Designing a minibinder against arsenate reductase ArsC

The binder covers a largely helical patch of ArsC from Gammaproteobacteria, where nonpolar side chains lie beside charged residues and neighboring loops. All structures and binding effects described here are computed, not measured.

Target sequence: MKILFICTHNACRSILSEAIARQLGRGRIQVASAGSNPATQVHPLTLAYLRDRGYRTDGLHCKSIDALGSFGPQAVVTVCDQAAQEPCPVWLRTALKVHWGLPDPSRQAGSDQDRAECFARVIATIEQRIARLLEQPFETMDAEQLTCLLGDAGGQG

Starting binder sequence: GMSLRELIREAVDMWFEWAEEEGYKGANNIRFMFYFALQYLNMQGVEDFDEEEVLEIVKEIYRERQ

The predicted pose of the binder on its target:
């Protein structure tokens, strides 16, 4: 299954989702991420907490949705509320659309420890969502079945 | 082209600049600094580096800054 994760800046939440999904779903899930208004760099703590949890970070970078014109996702997953409200480009209109909202751990108020705990919870949430997808034979599902699966995977975490 | 050590020094400098700008108190975390340096090398298109060598260079550059 080809999945495109979108948030506004493509610096934290969509990067976390891409890295986790590409590694846990290797052989079954192809994944990319993008932003509607991409930042200049991936948030440094996004990279740090991914590596600390054993995820590879090579190739992760901020990029615009338009840079992925040839990716051809079956599903577009928004991970921030702002991206969910934005219109899709024409070439994404046929993709299944689902919202897997996440808090932004890079903007977590409080101490560095509070932020570390928020990163851990967000990472765990993404891991659980991907694990629920991987439990199902989504390769054999039609669009209605996939829409239900994607909705259920994102809602129970 | 910059040498491997020069690229890693640039990465460590950027890490501390980012930490200062963001008010991040954990900038002396060698492991996180090392992860940032690895990503920087990847973004510069550097291939065929030994991660253990990169870690040792990061530690050396950190000691020099003390």
């Amino acid at each position: 299954m080809k999945i495109l994760f979108i948030c506004t800046h493509n610096a934290c939440r969509s990067i976390l989702s891409e890295a986790i999904a590409r590694q846990l779903g290797r052989g079954r899930i192809q994944v990319a991420s993008a932003g509607s208004n991409p930042a200049t760099q991936v948030h440094p703590l996004t990279l740090a907490y991914l590596r600390d949890r054993g995820y590879r970070t090579d190739g992760l970078h901020c990029k615009s949705i338009d840079a992925l014109g040839s990716f051809g996702p079956q599903a577009v997953v928004t991970v921030c509320d702002q991206a969910a409200q934005e219109p899709c480009p024409v070439w994404l209109r046929t993709a299944l659309k689902v919202h897997w909202g996440l808090p932004d751990p890079s903007r977590q108020a409080g101490s560095d420890q509070d932020r570390a705990e928020c990163f851990a919870r967000v990472i765990a949430t993404i891991e659980q969502r991907i694990a629920r997808l991987l439990e199902q034979p989504f390769e054999t599902m039609d669009a209605e079945q996939l829409t239900c699966l994607l909705g259920d995977a994102g809602g129970q975490g | 082209g910059m040498s491997l050590r020069e690229l890693i020094r640039e990465a460590v400098d950027m890490w501390f600049e980012w930490a200062e700008e963001e008010g991040y108190k954990g900038a002396n975390n060698i492991r996180f600094m090392f992860y940032f340096a690895l990503q920087y090398l990847n973004m510069q298109g550097v291939e065929d580096f030994d991660e253990e060598e990169v870690l040792e260079i990061v530690k050396e550059i950190y000691r020099e800054r003390q």

The 66-residue binder meets this surface mainly through its first two helices and the loop between them. Mutations always refer to the binder. Each candidate is made from the running best, initially the starting design, and compared with it.

1. M43Y replaces a methionine in the second helix that rests against target His61. Is it true that this would leave binding unaffected? Prediction: No, binding would rise. Tyr43 hydrogen-bonds to the backbone of target Leu60. Its hydroxyl offers a polar group that methionine lacks, which plausibly suits an exposed stretch of backbone. M43Y is carried forward.

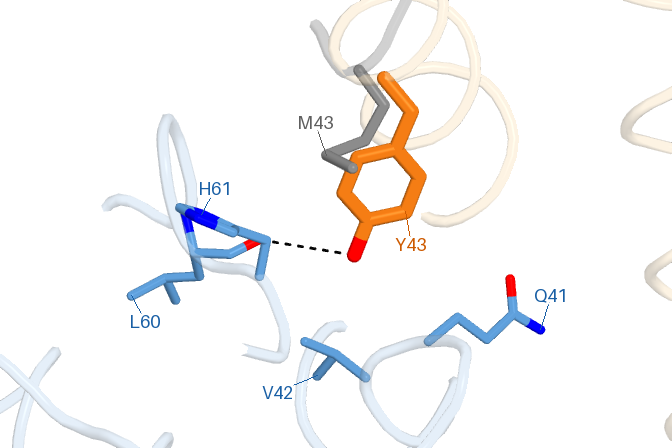
M43Y near target Leu60 and His61, with the old side chain gray, the new one orange and target residues blue. Throughout, dashed lines are the polar contacts of just the one model drawn; the text follows the consensus of the predictions, so the two can differ.

2. Y24F, G26Y and L38I come together. In the loop, Tyr24 contacts target Leu45 and Asp112, and Gly26 makes a backbone hydrogen bond to that aspartate; Leu38, in the second helix, grazes target Arg51. Is this candidate affinity-enhancing, affinity-reducing or neutral? Prediction: Strongly affinity-reducing. No reliable bound arrangement emerges. The loop may need glycine's flexibility or the Tyr24 hydroxyl, but the effects cannot be separated.

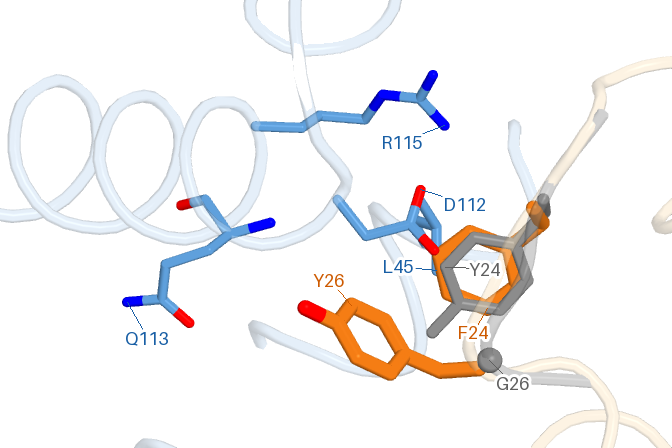
Y24F and G26Y, overlaid on the earlier design's pose, near target Leu45 and Asp112.

3. M2L alters a residue with no lasting target contact. F36Y and Q39D alter the second helix, where Phe36 lies against target Pro44, and Gln39 touches target Leu47 and hydrogen-bonds to Thr57 and the Leu60 backbone. What is the expected affinity change? Prediction: An increase. Tyr36 keeps its packing and adds a hydrogen bond to target Gln41. Asp39 retains target Leu47 and a bond to Thr57, and forms a salt bridge with Arg51, which binder Leu38 now also contacts. These gains seem to outweigh losing the backbone bonds at position 39, binder Glu51's bridge to target Arg51 and binder Lys25's backbone bond to target Asp112. All three mutations are kept, with the credit undivided.

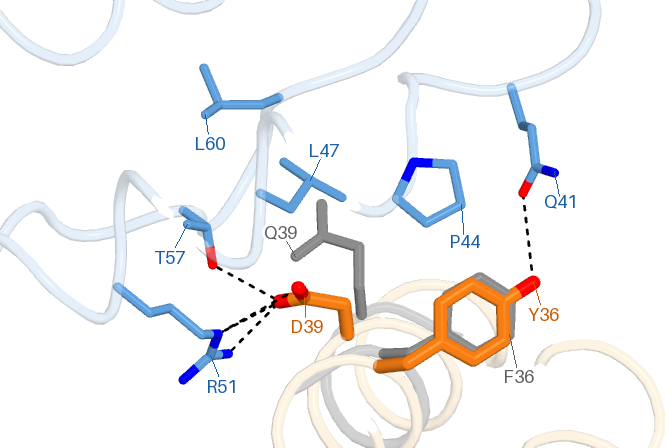
Q39D and F36Y with target Gln41, Pro44, Leu47, Arg51 and Thr57.

4. E22D shortens a first-helix glutamate that has no persistent contact with the target. Would binding be unaffected? Prediction: No, it would rise. Asp22 forms a salt bridge with target Arg115, and binder Lys25 regains its backbone bond to target Asp112. The charge is unchanged, so the shorter side chain probably holds its carboxylate in place more readily. E22D joins the running best.

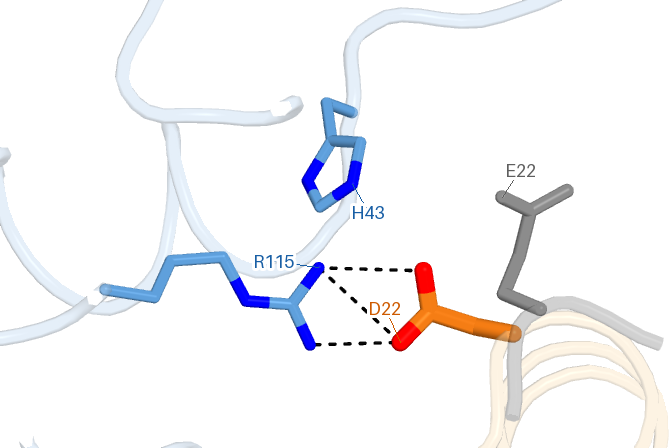
E22D beside target His43 and Arg115.

5. G23K, Y24F and K25R rewrite the loop. Gly23 brushes target Asp112, Tyr24 lies against target Leu45 and Asp112, and Lys25 bonds to Asp112 through its backbone. How should this candidate's effect on affinity be classified? Prediction: Strongly affinity-reducing. Phe24 keeps both partners, but Lys23 finds none, and Arg25 only skims target Gly110, Ser111 and Asp112, without the backbone bond. An altered loop shape may matter more than any attraction between the basic side chains and the aspartate.

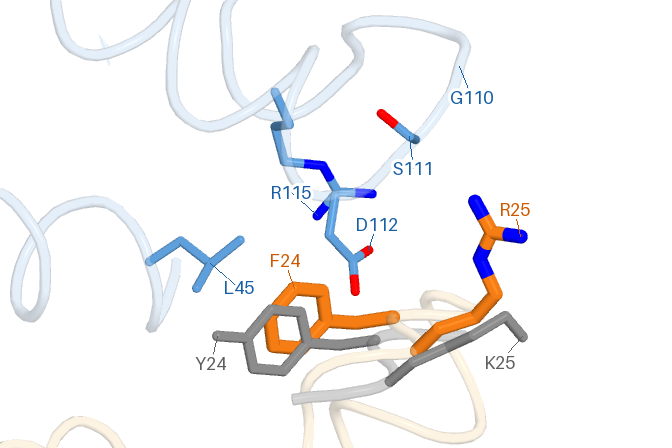
Y24F and K25R near target Leu45, Gly110, Ser111 and Asp112.

6. Y35H changes a second-helix tyrosine that lies across target Ala48, Arg51 and Asp52 and hydrogen-bonds to the last. What affinity change is expected? Prediction: A large decrease. His35 reaches only target Arg51, and new contacts from binder Lys25 and Tyr43 do not compensate. The smaller, more polar ring likely covers too little of the target helix.

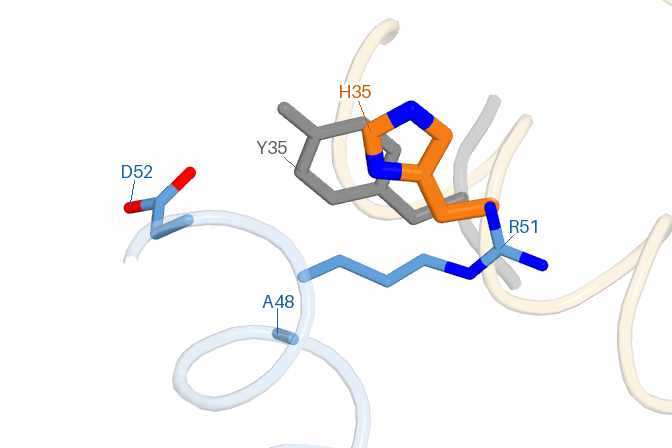
Y35H facing target Ala48, Arg51 and Asp52.

7. D22E, Y24W and Y36F are combined. Asp22 pairs with target Arg115, Tyr24 contacts target Leu45 and Asp112, and Tyr36 bonds to target Gln41 while covering Pro44. Is it true that binding would stay the same? Prediction: No, it would drop sharply. Trp24 keeps its neighbors and adds a hydrogen bond to target Asp112. However, Glu22 merely grazes target His43, Phe36 loses the Gln41 bond, and binder Tyr35 loses its bond to target Asp52. Undoing two earlier mutations may contribute, as may tryptophan's bulk.

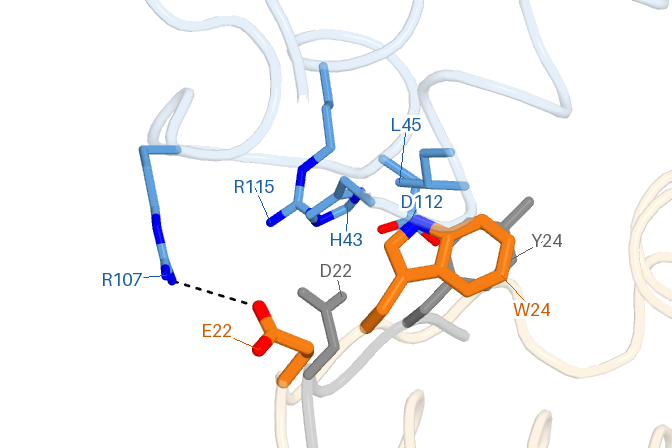
Y24W and D22E near target His43, Leu45, Asp112 and Arg115.

8. Y24F, F32I and L38F change the loop tyrosine beside target Leu45 and Asp112, the second-helix phenylalanine nestled among target Leu45, Ala48, Tyr49 and Asp52, and the leucine against target Arg51. Is the candidate enhancing, reducing or neutral for affinity? Prediction: Strongly reducing. The complex cannot be modelled with confidence. Branched isoleucine may fill the space of the flat Phe32 ring poorly, though the other mutations could also be responsible.

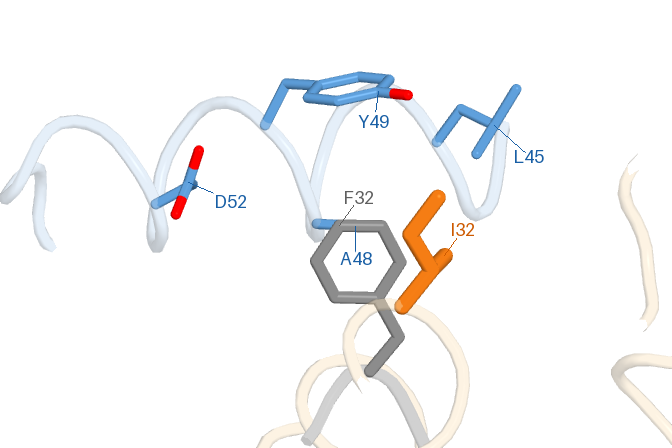
F32I among target Leu45, Ala48, Tyr49 and Asp52.

9. Y24T, F32Y and D39E alter both rings that contact target Leu45, along with the aspartate that engages target Leu47, Arg51 and Thr57. What is the expected change in affinity? Prediction: A large decrease. The binder's placement becomes uncertain, so new contacts cannot be assigned. Threonine offers less packing surface, a hydroxyl at position 32 may be hard to accommodate, and glutamate moves the charge outward; any could contribute.

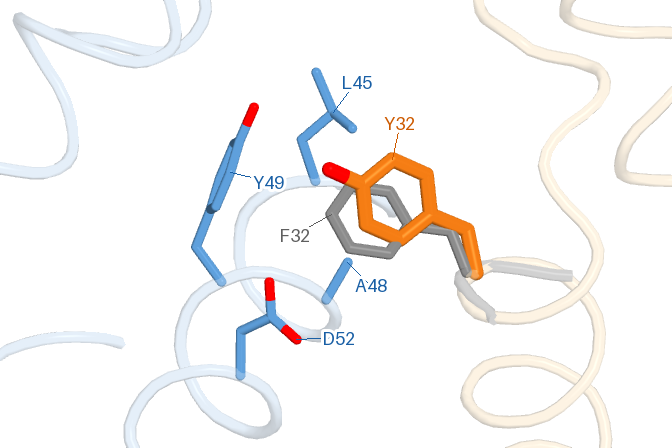
F32Y, superimposed on the earlier design's pose, with target Leu45, Ala48, Tyr49 and Asp52.

10. Y35N, L38P and N42D all fall in the second helix. Tyr35 spans target Ala48, Arg51 and Asp52, while Leu38 contacts that arginine and Asn42 just reaches it. Would these mutations leave binding unaffected? Prediction: No, binding would fall steeply. No dependable docking is found. Proline tends to disrupt helices and asparagine cannot cover the area of a tyrosine, two plausible causes that this candidate does not distinguish.

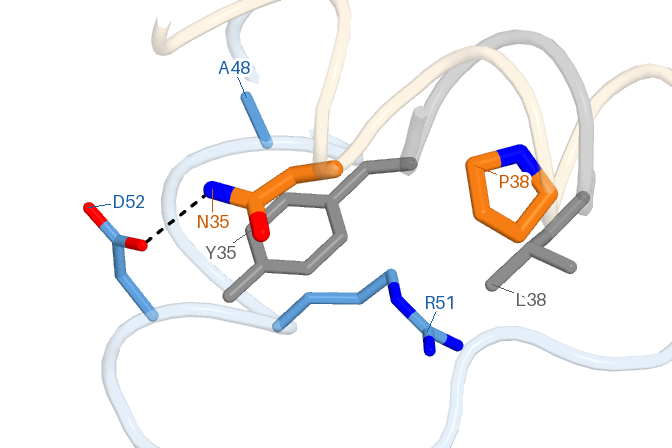
Y35N and L38P near target Ala48, Arg51 and Asp52.

11. E21K reverses the charge of a first-helix residue with no regular target partner. Is this affinity-enhancing, affinity-reducing or neutral? Prediction: Neutral. Lys21 also stays clear of the target, which probably explains why its charge matters so little. The running best keeps Glu21.

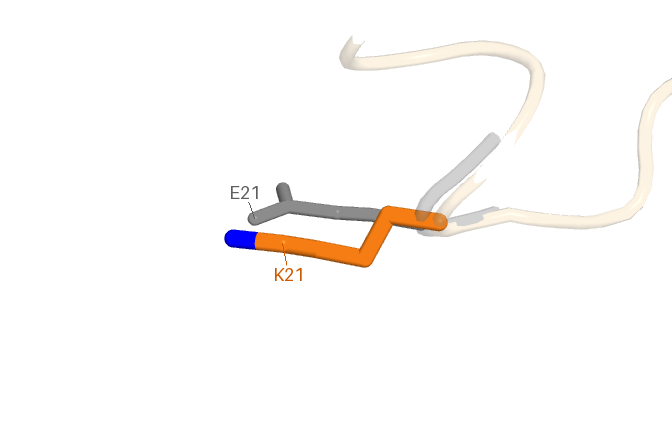
E21K, with no target residue close enough to be drawn.

12. Y36F, L38K and N42I replace the tyrosine that engages target Gln41 and Pro44, the leucine against target Arg51, and the asparagine at that arginine's edge. What should happen to affinity? Prediction: A decrease. Phe36 keeps target Pro44 but cannot bond to Gln41. Lys38 still contacts target Arg51, bringing two positive charges together, while Ile42 remains peripheral. Repulsion and the missing hydrogen bond are both likely costs.

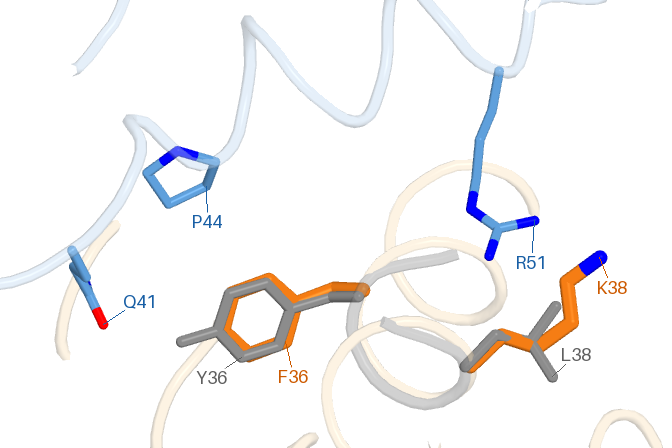
Y36F and L38K with target Gln41, Pro44 and Arg51.

13. W18F, D22E and F34W come together. Trp18, in the first helix, covers target His43, Pro44 and Leu45; Asp22 pairs with target Arg115; Phe34 has no stable target contact. Is it true that binding would be unchanged? Prediction: No, it would drop. Phe18 keeps all three partners, Trp34 gains none, and Glu22 both bridges to target Arg115 and bonds to His43, although binder Tyr35 loses its bond to target Asp52. Glutamate can therefore reach the arginine in some settings. The contacts do not clearly explain the decline, though the smaller ring at position 18 may play a part.

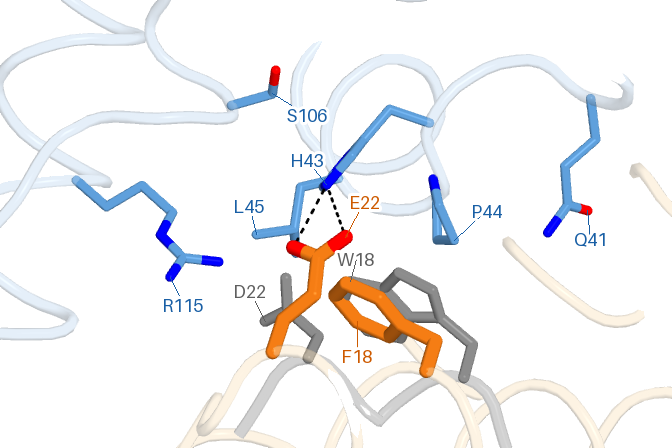
W18F and D22E near target His43, Pro44, Leu45 and Arg115.

14. Y36F, L38I and Y43W change three second-helix residues. Tyr36 engages target Gln41 and Pro44, Leu38 meets target Arg51, and Tyr43 by now only brushes target His61. Which affinity class fits: enhancing, reducing or neutral? Prediction: Reducing. Ile38 holds its contact and Trp43 lightly touches target Leu60, while Phe36 again lacks the bond to target Gln41. That recurring loss suggests the hydroxyl is useful, although Y36F is never tested alone.

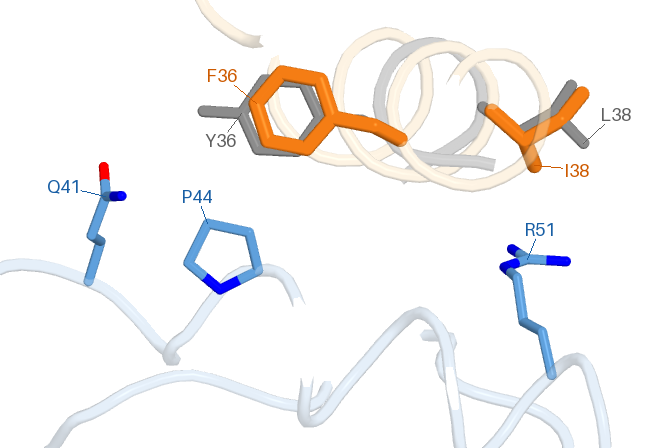
Y36F and L38I beside target Gln41, Pro44 and Arg51.

15. D22S replaces the aspartate paired with target Arg115 by a small, uncharged residue. What is the expected affinity change? Prediction: A decrease. Ser22 makes no sustained contact with the target. Because this mutation stands alone, it supports the inference that a well-placed negative charge helps here.

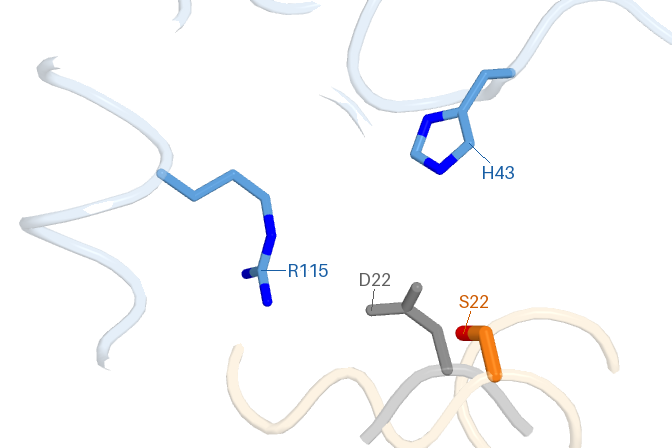
D22S near target His43 and Arg115.

16. R31K changes the second-helix arginine that forms a salt bridge with target Asp52. Would binding be left unaffected? Prediction: Yes, essentially unaffected. Lys31 preserves the bridge, so either positive side chain seems adequate. Binder Tyr35 loses its hydrogen bond to target Asp52 at no apparent cost, suggesting that its packing matters more than that bond. The running best retains Arg31.

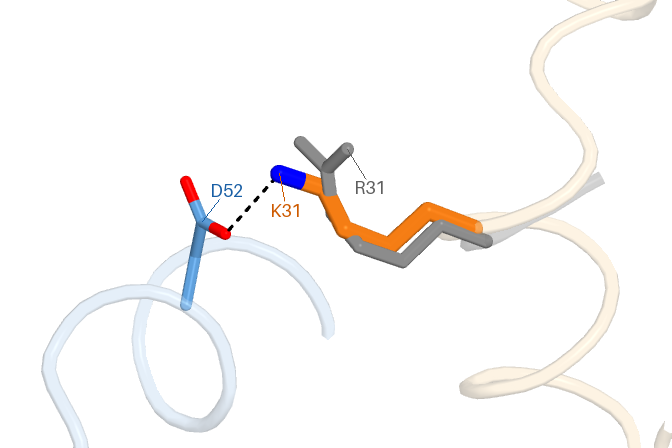
R31K opposite target Asp52.

17. W18R puts arginine in place of the tryptophan covering target His43, Pro44 and Leu45. Is this candidate affinity-enhancing, affinity-reducing or neutral? Prediction: Strongly affinity-reducing. The model no longer settles on a credible complex. A flexible, charged side chain is probably a poor substitute for a broad ring over this largely nonpolar spot.

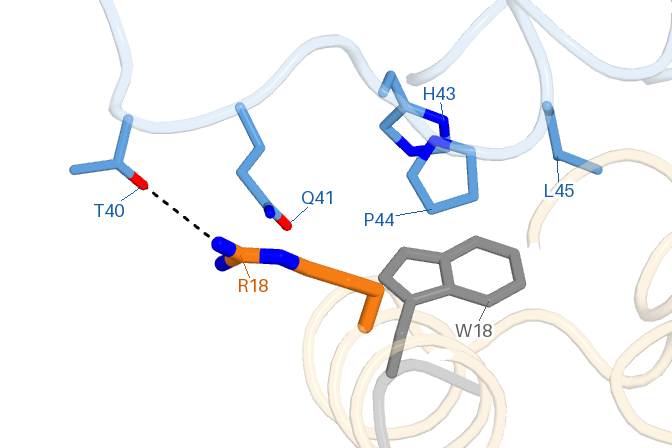
W18R near target His43, Pro44 and Leu45.

18. G23H, K25N and Y35L replace the glycine skimming target Asp112, the lysine whose backbone bonds to it, and the tyrosine across target Ala48, Arg51 and Asp52. What affinity change is expected? Prediction: A large decrease. No well-defined binding mode remains. Loss of the Tyr35 ring would fit the Y35H result, but the loop mutations may share responsibility.

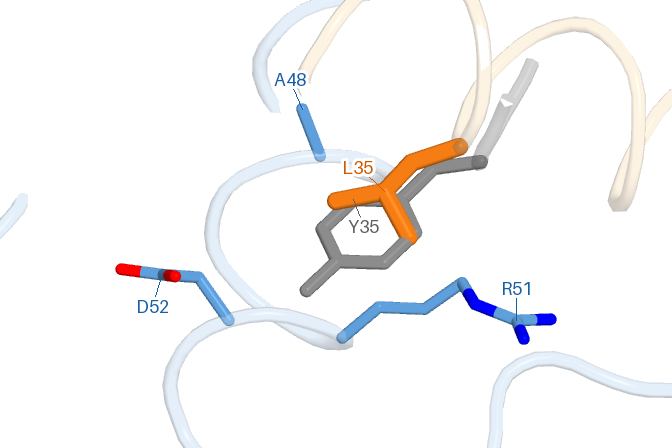
Y35L with target Ala48, Arg51 and Asp52.

The overall best is candidate 4, carrying M2L, E22D, F36Y, Q39D and M43Y. It is predicted to bind far better than the starting design, with a confidently modelled interface.

Final binder sequence: GLSLRELIREAVDMWFEWAEEDGYKGANNIRFMFYYALDYLNYQGVEDFDEEEVLEIVKEIYRERQ

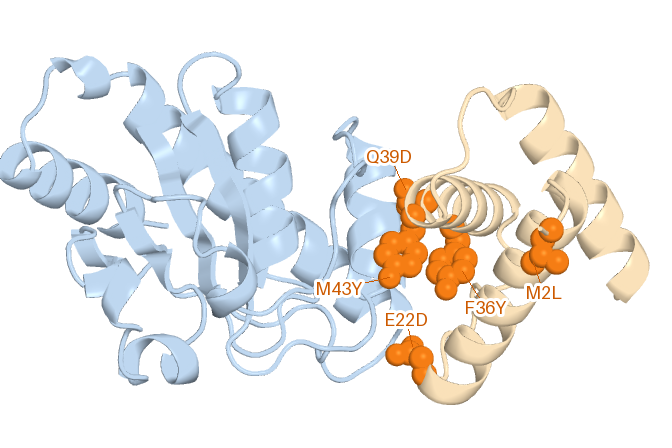
The final complex, with the target pale blue, the binder pale orange and side chains that differ from the start shown as orange spheres.

The predictions favor an aromatic center: binder Trp15, Trp18, Tyr24, Phe32, Tyr35 and Tyr36 covering target His43, Pro44, Leu45, Ala48 and Tyr49. Single mutations support Trp18 and Tyr35 most directly, while the evidence for Tyr24, Phe32 and Tyr36 comes from combined changes, and Trp15 is untested. Tyrosine is also favored over methionine at position 43, though its initial hydrogen bond does not persist.

Around that center, the predictions favor complementary polar groups: binder Asp22 for target Arg115, Asp39 for target Arg51 and Thr57, arginine or lysine at 31 for target Asp52, and a hydroxyl at 36 for target Gln41. They also favor keeping Leu38 against target Arg51 and preserving the loop at positions 23 to 26, whose backbone meets target Asp112. The changes to avoid, on this computed evidence, are shrinking or charging the central rings, removing the acid at 22 and, less certainly, replacing the loop glycines, placing a positive charge beside target Arg51 or putting proline in the second helix.